The target is an anti-sigma factor antagonist from Heliobacteriaceae, a protein of the kind that regulates transcription by binding an anti-sigma factor. The site is a mixed surface. Its helices present L62, V66, V95 and L97 as greasy ground, with S59 and the small G63 nearby, while K70, R73, R96 and K99 put positive charge around it. A binder therefore has two jobs at once: to cover the hydrophobic patch and to answer the basic residues.

Everything said here about structure and binding is computed; nothing has been measured.

Target sequence: MGRVLELQTRELGSSKVVDIKGEIDGVGLDRFKAGLAEAGDAEGQSVILNFTDVMFISSSGLGALVAFYKQLRAQNRKLIVYGLRDVIRQVFEIVRLNKVMILVDTEEEALKLLEAEE

The binder is a nanobody, numbered sequentially along its chain.

Starting design: QVQLQESGGGLVQAGGSLRLSCAASGNTDDIFAYGWYRQAPGKEREFVAGIFIFGETDYADSVKGRFTISRDNAKNTVYLQMNSLKPEDTAVYYCAVSDTPVVDDEDDVDYWGQGTQVTVSS

This is the structural model for those sequences.
């Protein structure tokens, strides 16, 4: 039995943060999508994804993340990802997600960037 | 540079089907998403369908359930299967590609095809 993906949503200022832990693989995909949908329900709020404890992301996980990005962009809401481990960052770069998404190192950087945009 | 060549357009009765093809050549390693757009007379060009390099697809609401985008990576070709066609689907259909995973906004598109006419008569 694989490790259960954990997602928790919390408020940070006028934004939501999703804390994600584990592996975003075929087993965890439905839980990943549900967590994103929960964060996406907030009207007008930008979303910050905490990838600090994400150890793996599958191609279908990347696809779900792209779909979520497009959803928020259509609503003029920002998506920021922080804490990518080196191996996950390399995957993002290989598929050109670094050209599309805002990637920062820390939660403080994510919040500062959103406050500057206001 | 990427060159795009569409084919498969034509005249069809309402309720009919057509399959569009778009063959890509040139620097095809730079293609991360394919899309189809359409432009009806007097209207702005609009997104129809897209397919991401992982196979994930996206559709405009007006075509969901009727149109299917697919691709053949070996041939660098993307297809649009159009079923249950309506007169409202009459447009010039354009193939589009992006060097990022998104193609659903015109600003995402790096290269366009010349377009192929689809006409749906009642």
């Amino acid at each position: 039995m694989g490790r259960v993906l954990e997602l928790q949503t919390r408020e940070l200022g006028s934004s939501k943060v999703v804390d994600i832990k584990g592996e975003i693989d075929g087993v965890g995909l439905d839980r990943f999508k549900a967590g994103l949908a929960e964060a996406g329900d907030a009207e007008g709020q930008s979303v910050i994804l905490n990838f600090t404890d994400v150890m793996f992301i599958s191609s279908s996980g990347l696809g779900a993340l792209v779909a979520f990005y497009k959803q928020l962009r259509a609503q003029n809401r920002k998506l920021i990802v922080y804490g990518l481990r080196d191996v996950i960052r390399q995957v993002f770069e290989i598929v050109r997600l670094n050209k599309v998404m805002i990637l920062v190192d820390t939660e403080e950087e994510a919040l500062k960037l959103l406050e500057a945009e206001e | 540079q990427v060159q795009l060549q569409e084919s498969g357009g034509g005249l069809v009765q309402a309720g009919g089907s057509l399959r569009l093809s778009c063959a890509a050549s040139g620097n095809t390693d730079d293609i991360f998403a394919y899309g189809w757009y359409r432009q009806a007379p007097g209207k702005e060009r609009e997104f129809v369908a897209g397919i991401f390099i992982f196979g994930e697809t996206d559709y405009a609401d007006s075509v969901k359930g009727r149109f299917t985008i697919s691709r053949d990576n070996a041939k660098n070709t993307v297809y649009l299967q159009m079923n249950s066609l309506k007169p409202e689907d009459t447009a010039v259909y354009y193939c589009a590609v992006s060097d990022t995973p998104v193609v659903d906004d015109e600003d995402d598109v790096d290269y366009w095809g010349q377009g192929t006419q689809v006409t749906v008569s009642s």

In the starting model, CDR1 places F32 against V95 and R96 of the target. CDR2 lays F52 and F54 over the greasy patch, with E56 against G63 and D58 in a salt bridge with K70. CDR3 supplies D99 near R96 and K99, then T100, P101 and V102 in packing contacts, then D104 and D108 in salt bridges with R73. This design is the first parent.

Candidate 1: F52L/D58E/P101I

The edits are F52L/D58E/P101I, two in CDR2 and one in CDR3. The candidate underperforms the parent in silico by a wide margin, and the parent stays. In the parent, F52 packs on G63 and V66, D58 pairs with K70, and P101 sits against V66, R96 and L97. The model of the candidate settles on no trustworthy pose, so the new contacts are unknown. All three edits keep the general character of the side chain, which suggests that shape matters here as well as polarity, but the loss can't be assigned to one of them.

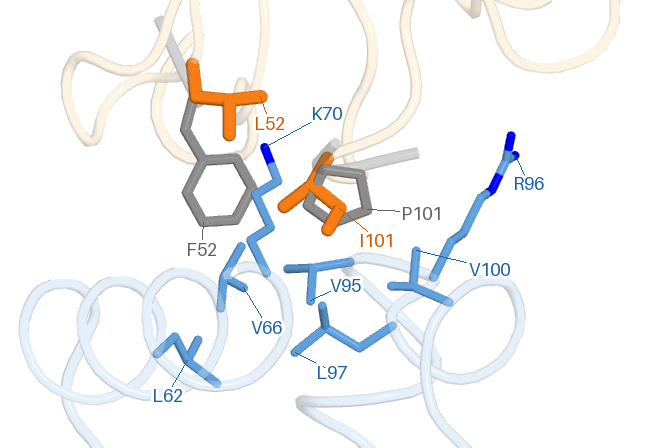
Close-up of F52L and P101I, with the old side chains gray, the new ones orange and the target's residues blue, among them V66, R96 and L97. In every panel, a dashed line is a polar contact in that particular model; the text goes by what most predictions agree on, which may be fewer bonds.

Candidate 2: F32E

A single CDR1 edit, F32E, swaps an aromatic ring for an acid. In silico it underperforms the parent, plainly though not drastically, and is not carried forward. F32 packs on V95 and R96 of the target; with E32 the model no longer gives a dependable pose. The likely reason is that a charged side chain is a poor partner for V95, and the nearby positive charge of R96 does not appear to make up for it.

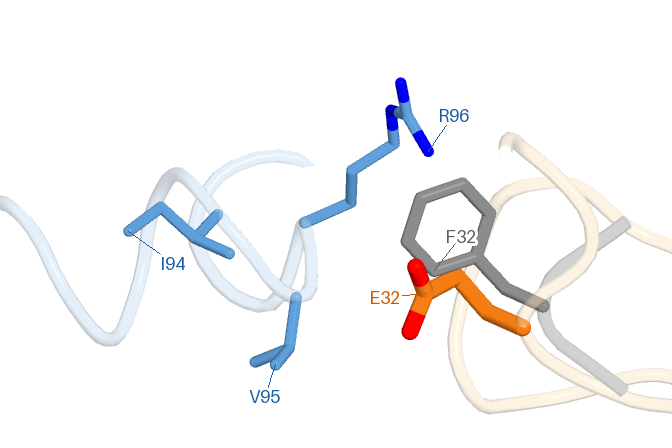
Close-up of F32E, with target residues I94, V95 and R96.

Candidate 3: F54S/D99A/P101K

F54S/D99A/P101K changes a CDR2 aromatic and two CDR3 residues. This candidate falls far short of the parent, underperforming in silico, so the parent is unchanged. F54 packs on S59, L62 and V95, D99 forms salt bridges with R96 and K99 plus a backbone hydrogen bond to R96, and P101 covers V66, R96 and L97. No reliable placement survives the three edits. Together they remove a large hydrophobic group and an acid and add a positive charge beside a basic surface, a plausible cause of the loss, though their shares can't be separated.

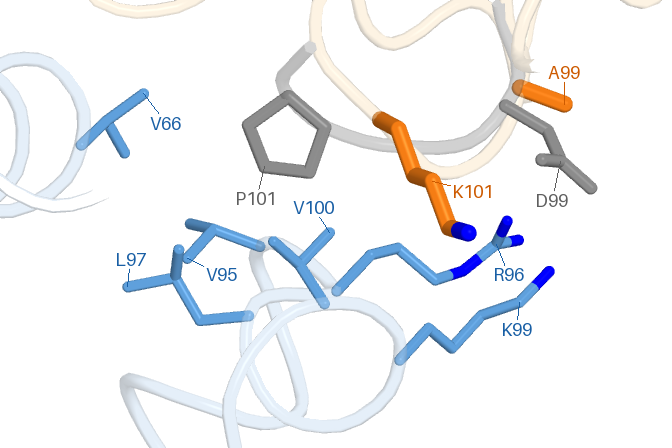
Close-up of D99A and P101K, laid onto the earlier design's pose, with target residues including V66, R96, L97 and K99.

Candidate 4: D58N/V102I/D108I

Here D58N/V102I/D108I removes two acids and enlarges a valine. The result plainly underperforms the parent in silico, and the parent is kept. This time the new contacts can be read. N58 has a hydrogen bond to K70 where D58 has a salt bridge, and I102 keeps V102's packing on Y69, K70 and V100. I108 hardly meets R73, losing the salt bridge of D108, although the neighboring D105 picks one up. D104 also loses its packing on K70. Less negative charge facing K70 and R73 probably contributes, but the edits are not tested apart.

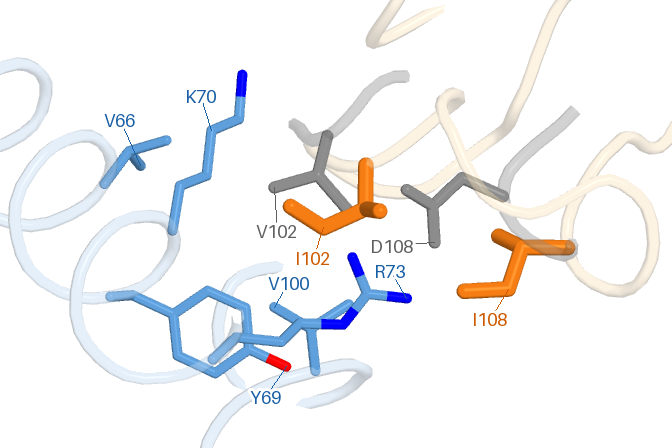
Close-up of V102I and D108I, with target residues including Y69, K70, R73 and V100.

Candidate 5: F32W/D99E/D104K

The set F32W/D99E/D104K enlarges an aromatic, lengthens an acid and reverses a charge. Set against the parent, it underperforms in silico by a large margin and is dropped. F32 packs on V95 and R96, D99 bonds to R96 and K99, and D104 pairs with R73 while packing on K70. The candidate yields no pose worth reading. K104 would bring a positive charge to two positive target residues, so repulsion is a reasonable suspicion, but the other two edits may share the blame.

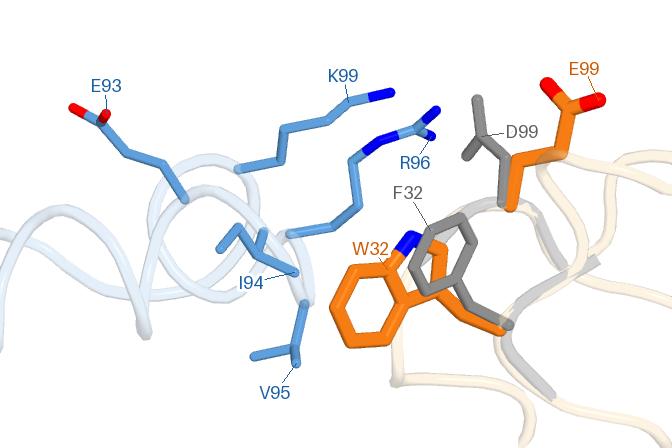
Close-up of F32W and D99E, laid onto the earlier design's pose, with target residues including V95, R96 and K99.

Candidate 6: F54L/T100P/V102F

F54L/T100P/V102F alters one CDR2 residue and two in CDR3. It underperforms heavily in silico, leaving the parent in place. The parent's F54 reaches S59, L62 and V95; T100 packs on K99 and V100; V102 packs on Y69, K70 and V100. The edited complex is modelled without a definite pose. L54 gives up the ring and F102 adds bulk, so the fit may suffer at both ends, but this combination can't show which edit matters.

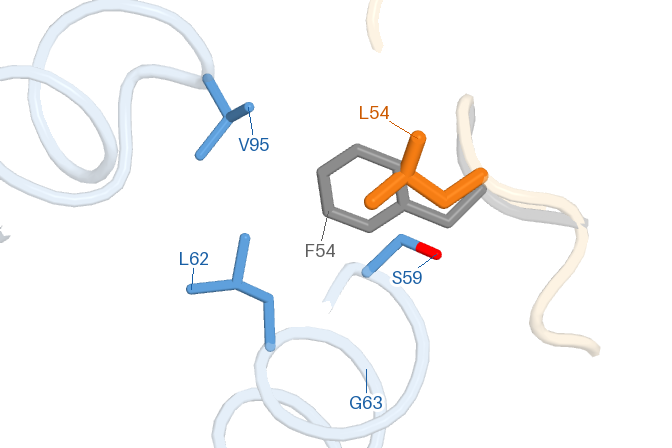
Close-up of F54L, laid onto the earlier design's pose, with target residues S59, L62, G63 and V95.

Candidate 7: T28I/F52T/G55D

T28I/F52T/G55D changes one CDR1 residue and two in CDR2. It outperforms the parent in silico by a wide margin, and all three edits are carried forward. The contacts give little explanation. I28 and D55 touch the target no more steadily than T28 and G55 do, and T52 gives up F52's packing on G63 and V66. Elsewhere F54 gains G63 and T100 gains R96, while D99 loses its backbone hydrogen bond to R96 and V102 its packing on K70. Perhaps the smaller T52 leaves F54 more room near G63, but none of the three edits is isolated.

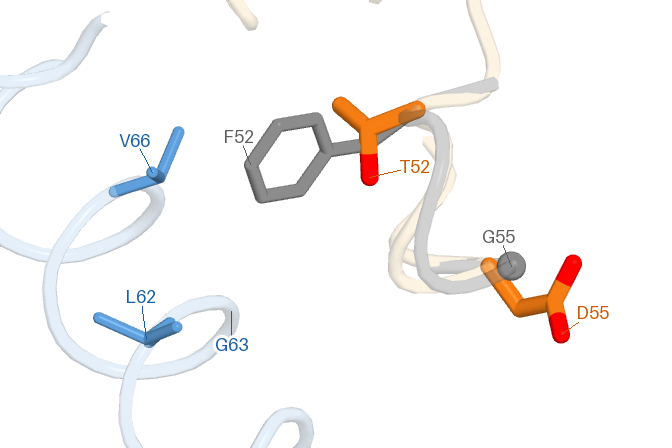
Close-up of F52T and G55D, with target residues L62, G63 and V66.

Candidate 8: F54Y/E56S/D108Q

Made on the new parent, F54Y/E56S/D108Q adds a hydroxyl to an aromatic and removes two acids. In silico the candidate underperforms by far, and the parent stands. F54 now packs on S59, L62, G63 and V95, E56 on G63 and A67, and D108 holds its salt bridge with R73. After the edits there is no pose to rely on. Losing two negative charges near a basic surface may cost more than the conservative change at F54, but that remains a guess.

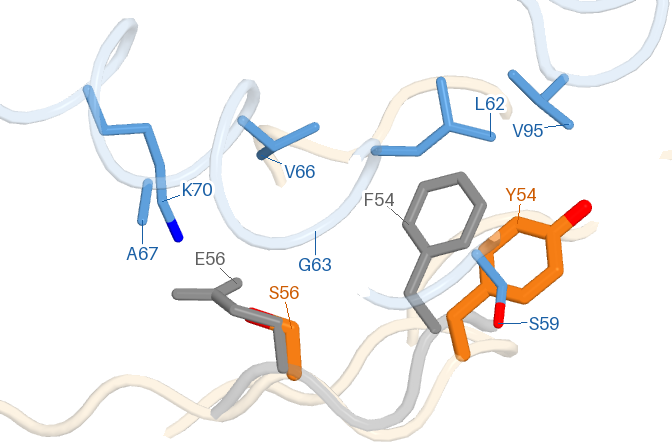
Close-up of F54Y and E56S, laid onto the earlier design's pose, with target residues including L62, G63, A67 and K70.

Candidate 9: D29S

D29S replaces an acid in CDR1 with a small polar residue. This candidate outperforms the parent in silico, by a plain margin, and becomes the new parent. Neither D29 nor S29 has a steady contact with the target, so any effect is indirect. In CDR3, the backbone of D99 regains its hydrogen bond to R96, and V102 packs on K70 again. One possibility is that removing a charge from an already acidic binder eases strain within it; the contacts alone don't settle the matter.

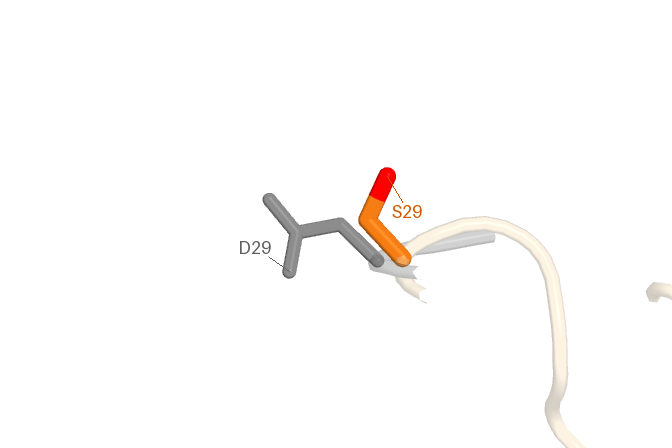
Close-up of D29S, where no target residue is close enough to be drawn.

Candidate 10: V102D

A lone CDR3 edit, V102D, puts an acid in place of a small hydrophobic residue. It underperforms the parent in silico by a wide margin and goes no further. V102 packs on Y69, K70 and V100, and the model finds no convincing pose for D102. K70 might seem to invite an acid, but a charged group probably sits badly against V100 and the ring of Y69.

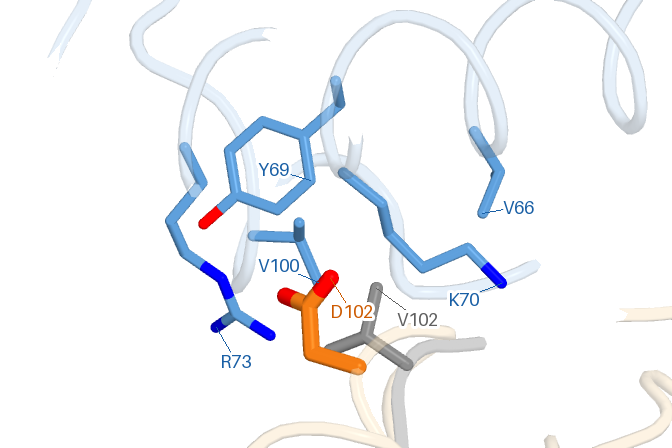
Close-up of V102D, laid onto the earlier design's pose, with target residues including Y69, K70 and V100.

Candidate 11: D99W

D99W trades a CDR3 acid for a large aromatic. The candidate underperforms strongly in silico, so D99 stays. The hydrogen bond to R96 persists, as expected of a bond made by the backbone of residue 99. What disappears lies around it: T100 loses its packing on R96 and K99, and F54 its packing on S59. A bulky, neutral side chain probably disturbs its neighbors and takes negative charge away from a basic area.

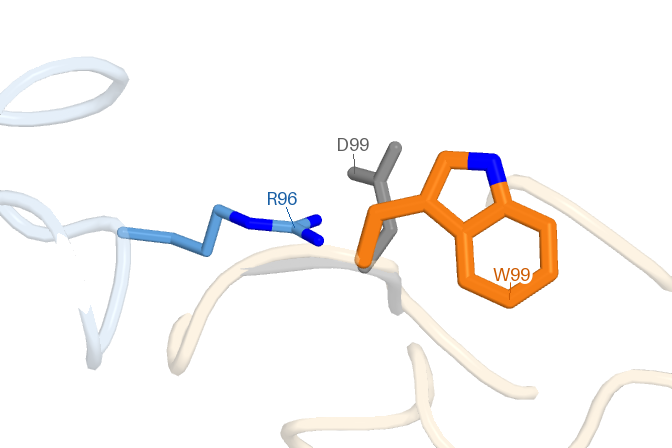
Close-up of D99W, with target residue R96.

Candidate 12: I53H

In CDR2, I53H exchanges a greasy side chain for a polar ring. In silico it underperforms the parent, by a plain rather than a large margin, and is set aside. H53 still packs on V95, as I53 does. The losses are elsewhere: F54 from S59, E56 from A67 and T100 from R96. The more polar histidine is probably a weaker match for V95.

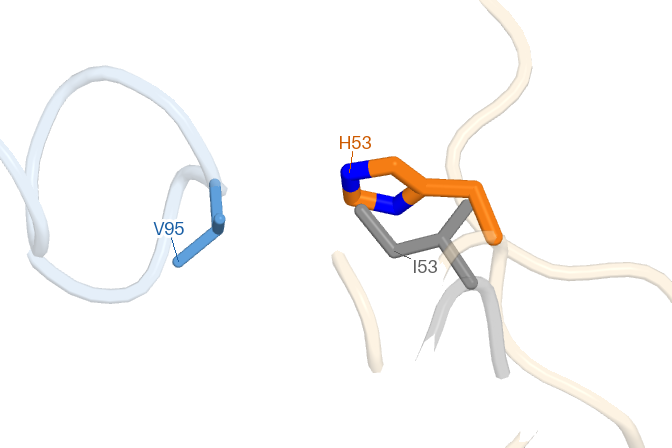
Close-up of I53H, with target residue V95.

Candidate 13: E56Q/P101Q/D108G

E56Q/P101Q/D108G removes two acids and makes the proline position polar. It is far behind the parent, underperforming in silico, and none of the edits is kept. E56 packs on G63 and A67 and forms a salt bridge with K70, P101 packs on R96 and L97, and D108 pairs with R73. The candidate's own contacts can't be read with confidence. Two charge pairings are at risk at once, a likely but unproven source of the loss.

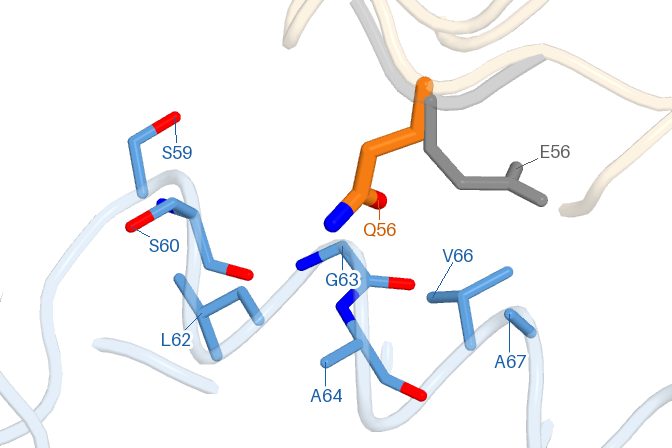
Close-up of E56Q, laid onto the earlier design's pose, with target residues including G63, V66 and A67.

Candidate 14: F54Q/E56R/T100F

With F54Q/E56R/T100F, an aromatic becomes polar, an acid becomes basic and a threonine becomes aromatic. The candidate underperforms in silico by a large margin; the parent remains. F54 covers S59, L62, G63, V66 and V95, E56 pairs with K70, and T100 packs on R96, K99 and V100. Confidence in the modelled pose is lost. R56 would set like charge against K70, and Q54 is a poor stand-in on a greasy patch, so either could contribute.

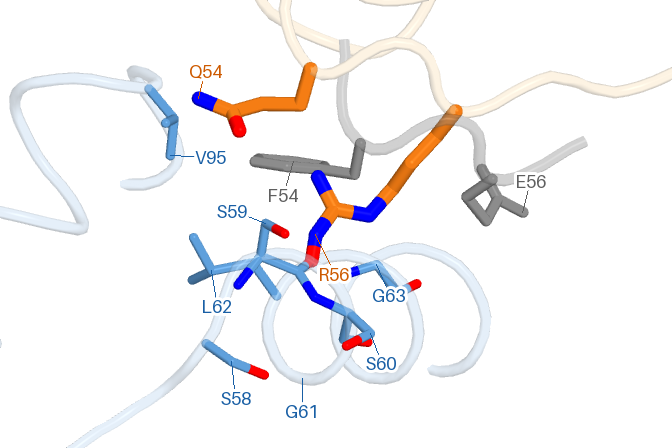
Close-up of F54Q and E56R, with target residues including S59, L62, G63 and V95.

Candidate 15: F54L

F54L now stands alone, replacing the CDR2 aromatic with a smaller hydrophobic residue. It underperforms the parent in silico by a wide margin, and F54 is retained. F54 packs on S59, L62, G63, V66 and V95; L54 gives no pose that can be trusted. Since leucine is also greasy, the loss suggests that hydrophobic character is not enough and that the broad ring matters.

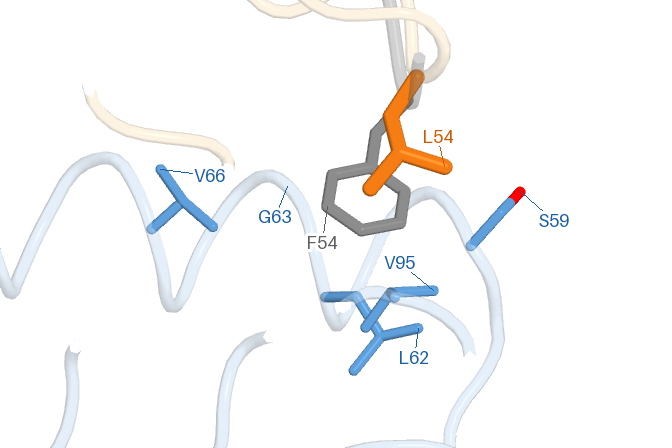
Close-up of F54L, with target residues S59, L62, G63, V66 and V95.

Candidate 16: P101N

P101N puts a polar amide where CDR3 has a proline. By a large margin, the candidate underperforms in silico, and the parent holds. P101 packs on R96 and L97 of the target, while N101 leaves the complex without a firm pose. Asparagine is more polar than proline, which probably suits L97 poorly.

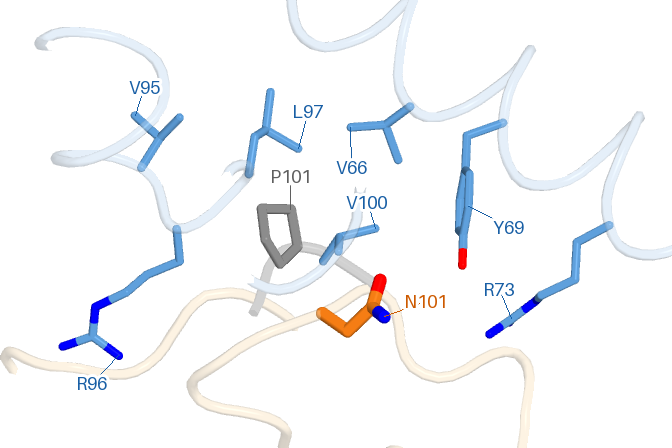
Close-up of P101N, laid onto the earlier design's pose, with target residues including V66, R96 and L97.

Candidate 17: P101F

The same position takes an aromatic in P101F. Again the candidate underperforms the parent far and clearly in silico, so P101 stays. The packing on R96 and L97 can't be confirmed for F101, whose pose is uncertain. Phenylalanine is hydrophobic but much larger than proline, so a lack of space is the likeliest reading.

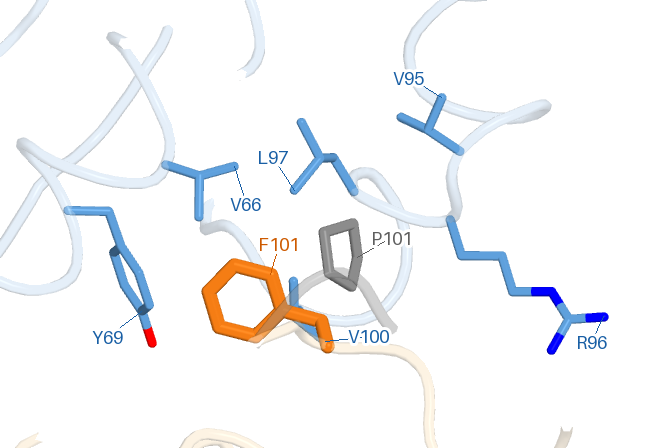
Close-up of P101F, with target residues including V66, R96 and L97.

Candidate 18: F32Y/D99Y/D104T

F32Y/D99Y/D104T adds one hydroxyl and removes two acids. It underperforms by a wide margin in silico and is not adopted. Y32 keeps the packing on V95 and R96 and adds a side-chain hydrogen bond to the backbone of I94. The backbone of Y99 keeps its bond to R96. T104 still packs on K70 but has a hydrogen bond to R73 in place of a salt bridge, while D105 gains a salt bridge with R73. T100 loses R96 and K99. The missing acids may outweigh the gains, though the edits are not separated.

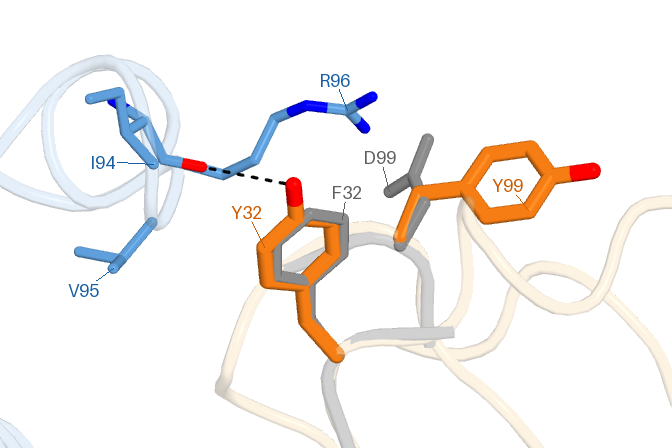
Close-up of F32Y and D99Y, with target residues I94, V95 and R96.

The best design

The best design is the parent left standing, which carries T28I/D29S/F52T/G55D and outperforms the starting design by a wide margin in silico, with a confidently predicted interface.

Final design: QVQLQESGGGLVQAGGSLRLSCAASGNISDIFAYGWYRQAPGKEREFVAGITIFDETDYADSVKGRFTISRDNAKNTVYLQMNSLKPEDTAVYYCAVSDTPVVDDEDDVDYWGQGTQVTVSS

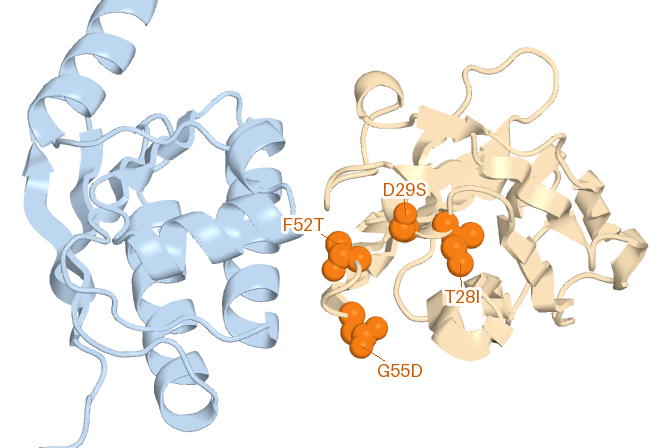
The whole final complex, with the target pale blue, the binder pale orange and the side chains that differ from the start shown as orange spheres.

What this target wants from a binder

The predictions favor a greasy center framed by acids. F54 is the clearest anchor: it covers S59, L62, G63, V66 and V95, and even leucine alone is a large predicted loss. F32 and I53 support it at V95, where a hydrophobic side chain is favored over the acid or histidine tried singly. Tryptophan and tyrosine at 32 appear only in losing combinations, so they remain open questions.

In CDR3, P101 is best left alone. Asparagine and phenylalanine each fail there by themselves, which points to a compact, nonpolar residue. V102 should stay hydrophobic, since aspartate alone costs a great deal; isoleucine keeps its contacts, but only within a weaker combination. D99 is favored over tryptophan, even though the backbone bond to R96 survives that edit.

Around this center, E56 and D58 face K70, D104 faces K70 and R73, D108 faces R73, and D30 is modelled in a salt bridge with R96. Keeping these acids is the cautious choice, and adding positive charge here looks unwise, but the edits at 56, 58, 104 and 108 were only tried in company. The same doubt covers T100. Acids are not welcome everywhere, as F32E and V102D show.

Finally, residues that don't touch the target can still matter. D29S helps on its own without a direct contact, and T28I/F52T/G55D helps as a set, for reasons the contacts leave largely unexplained.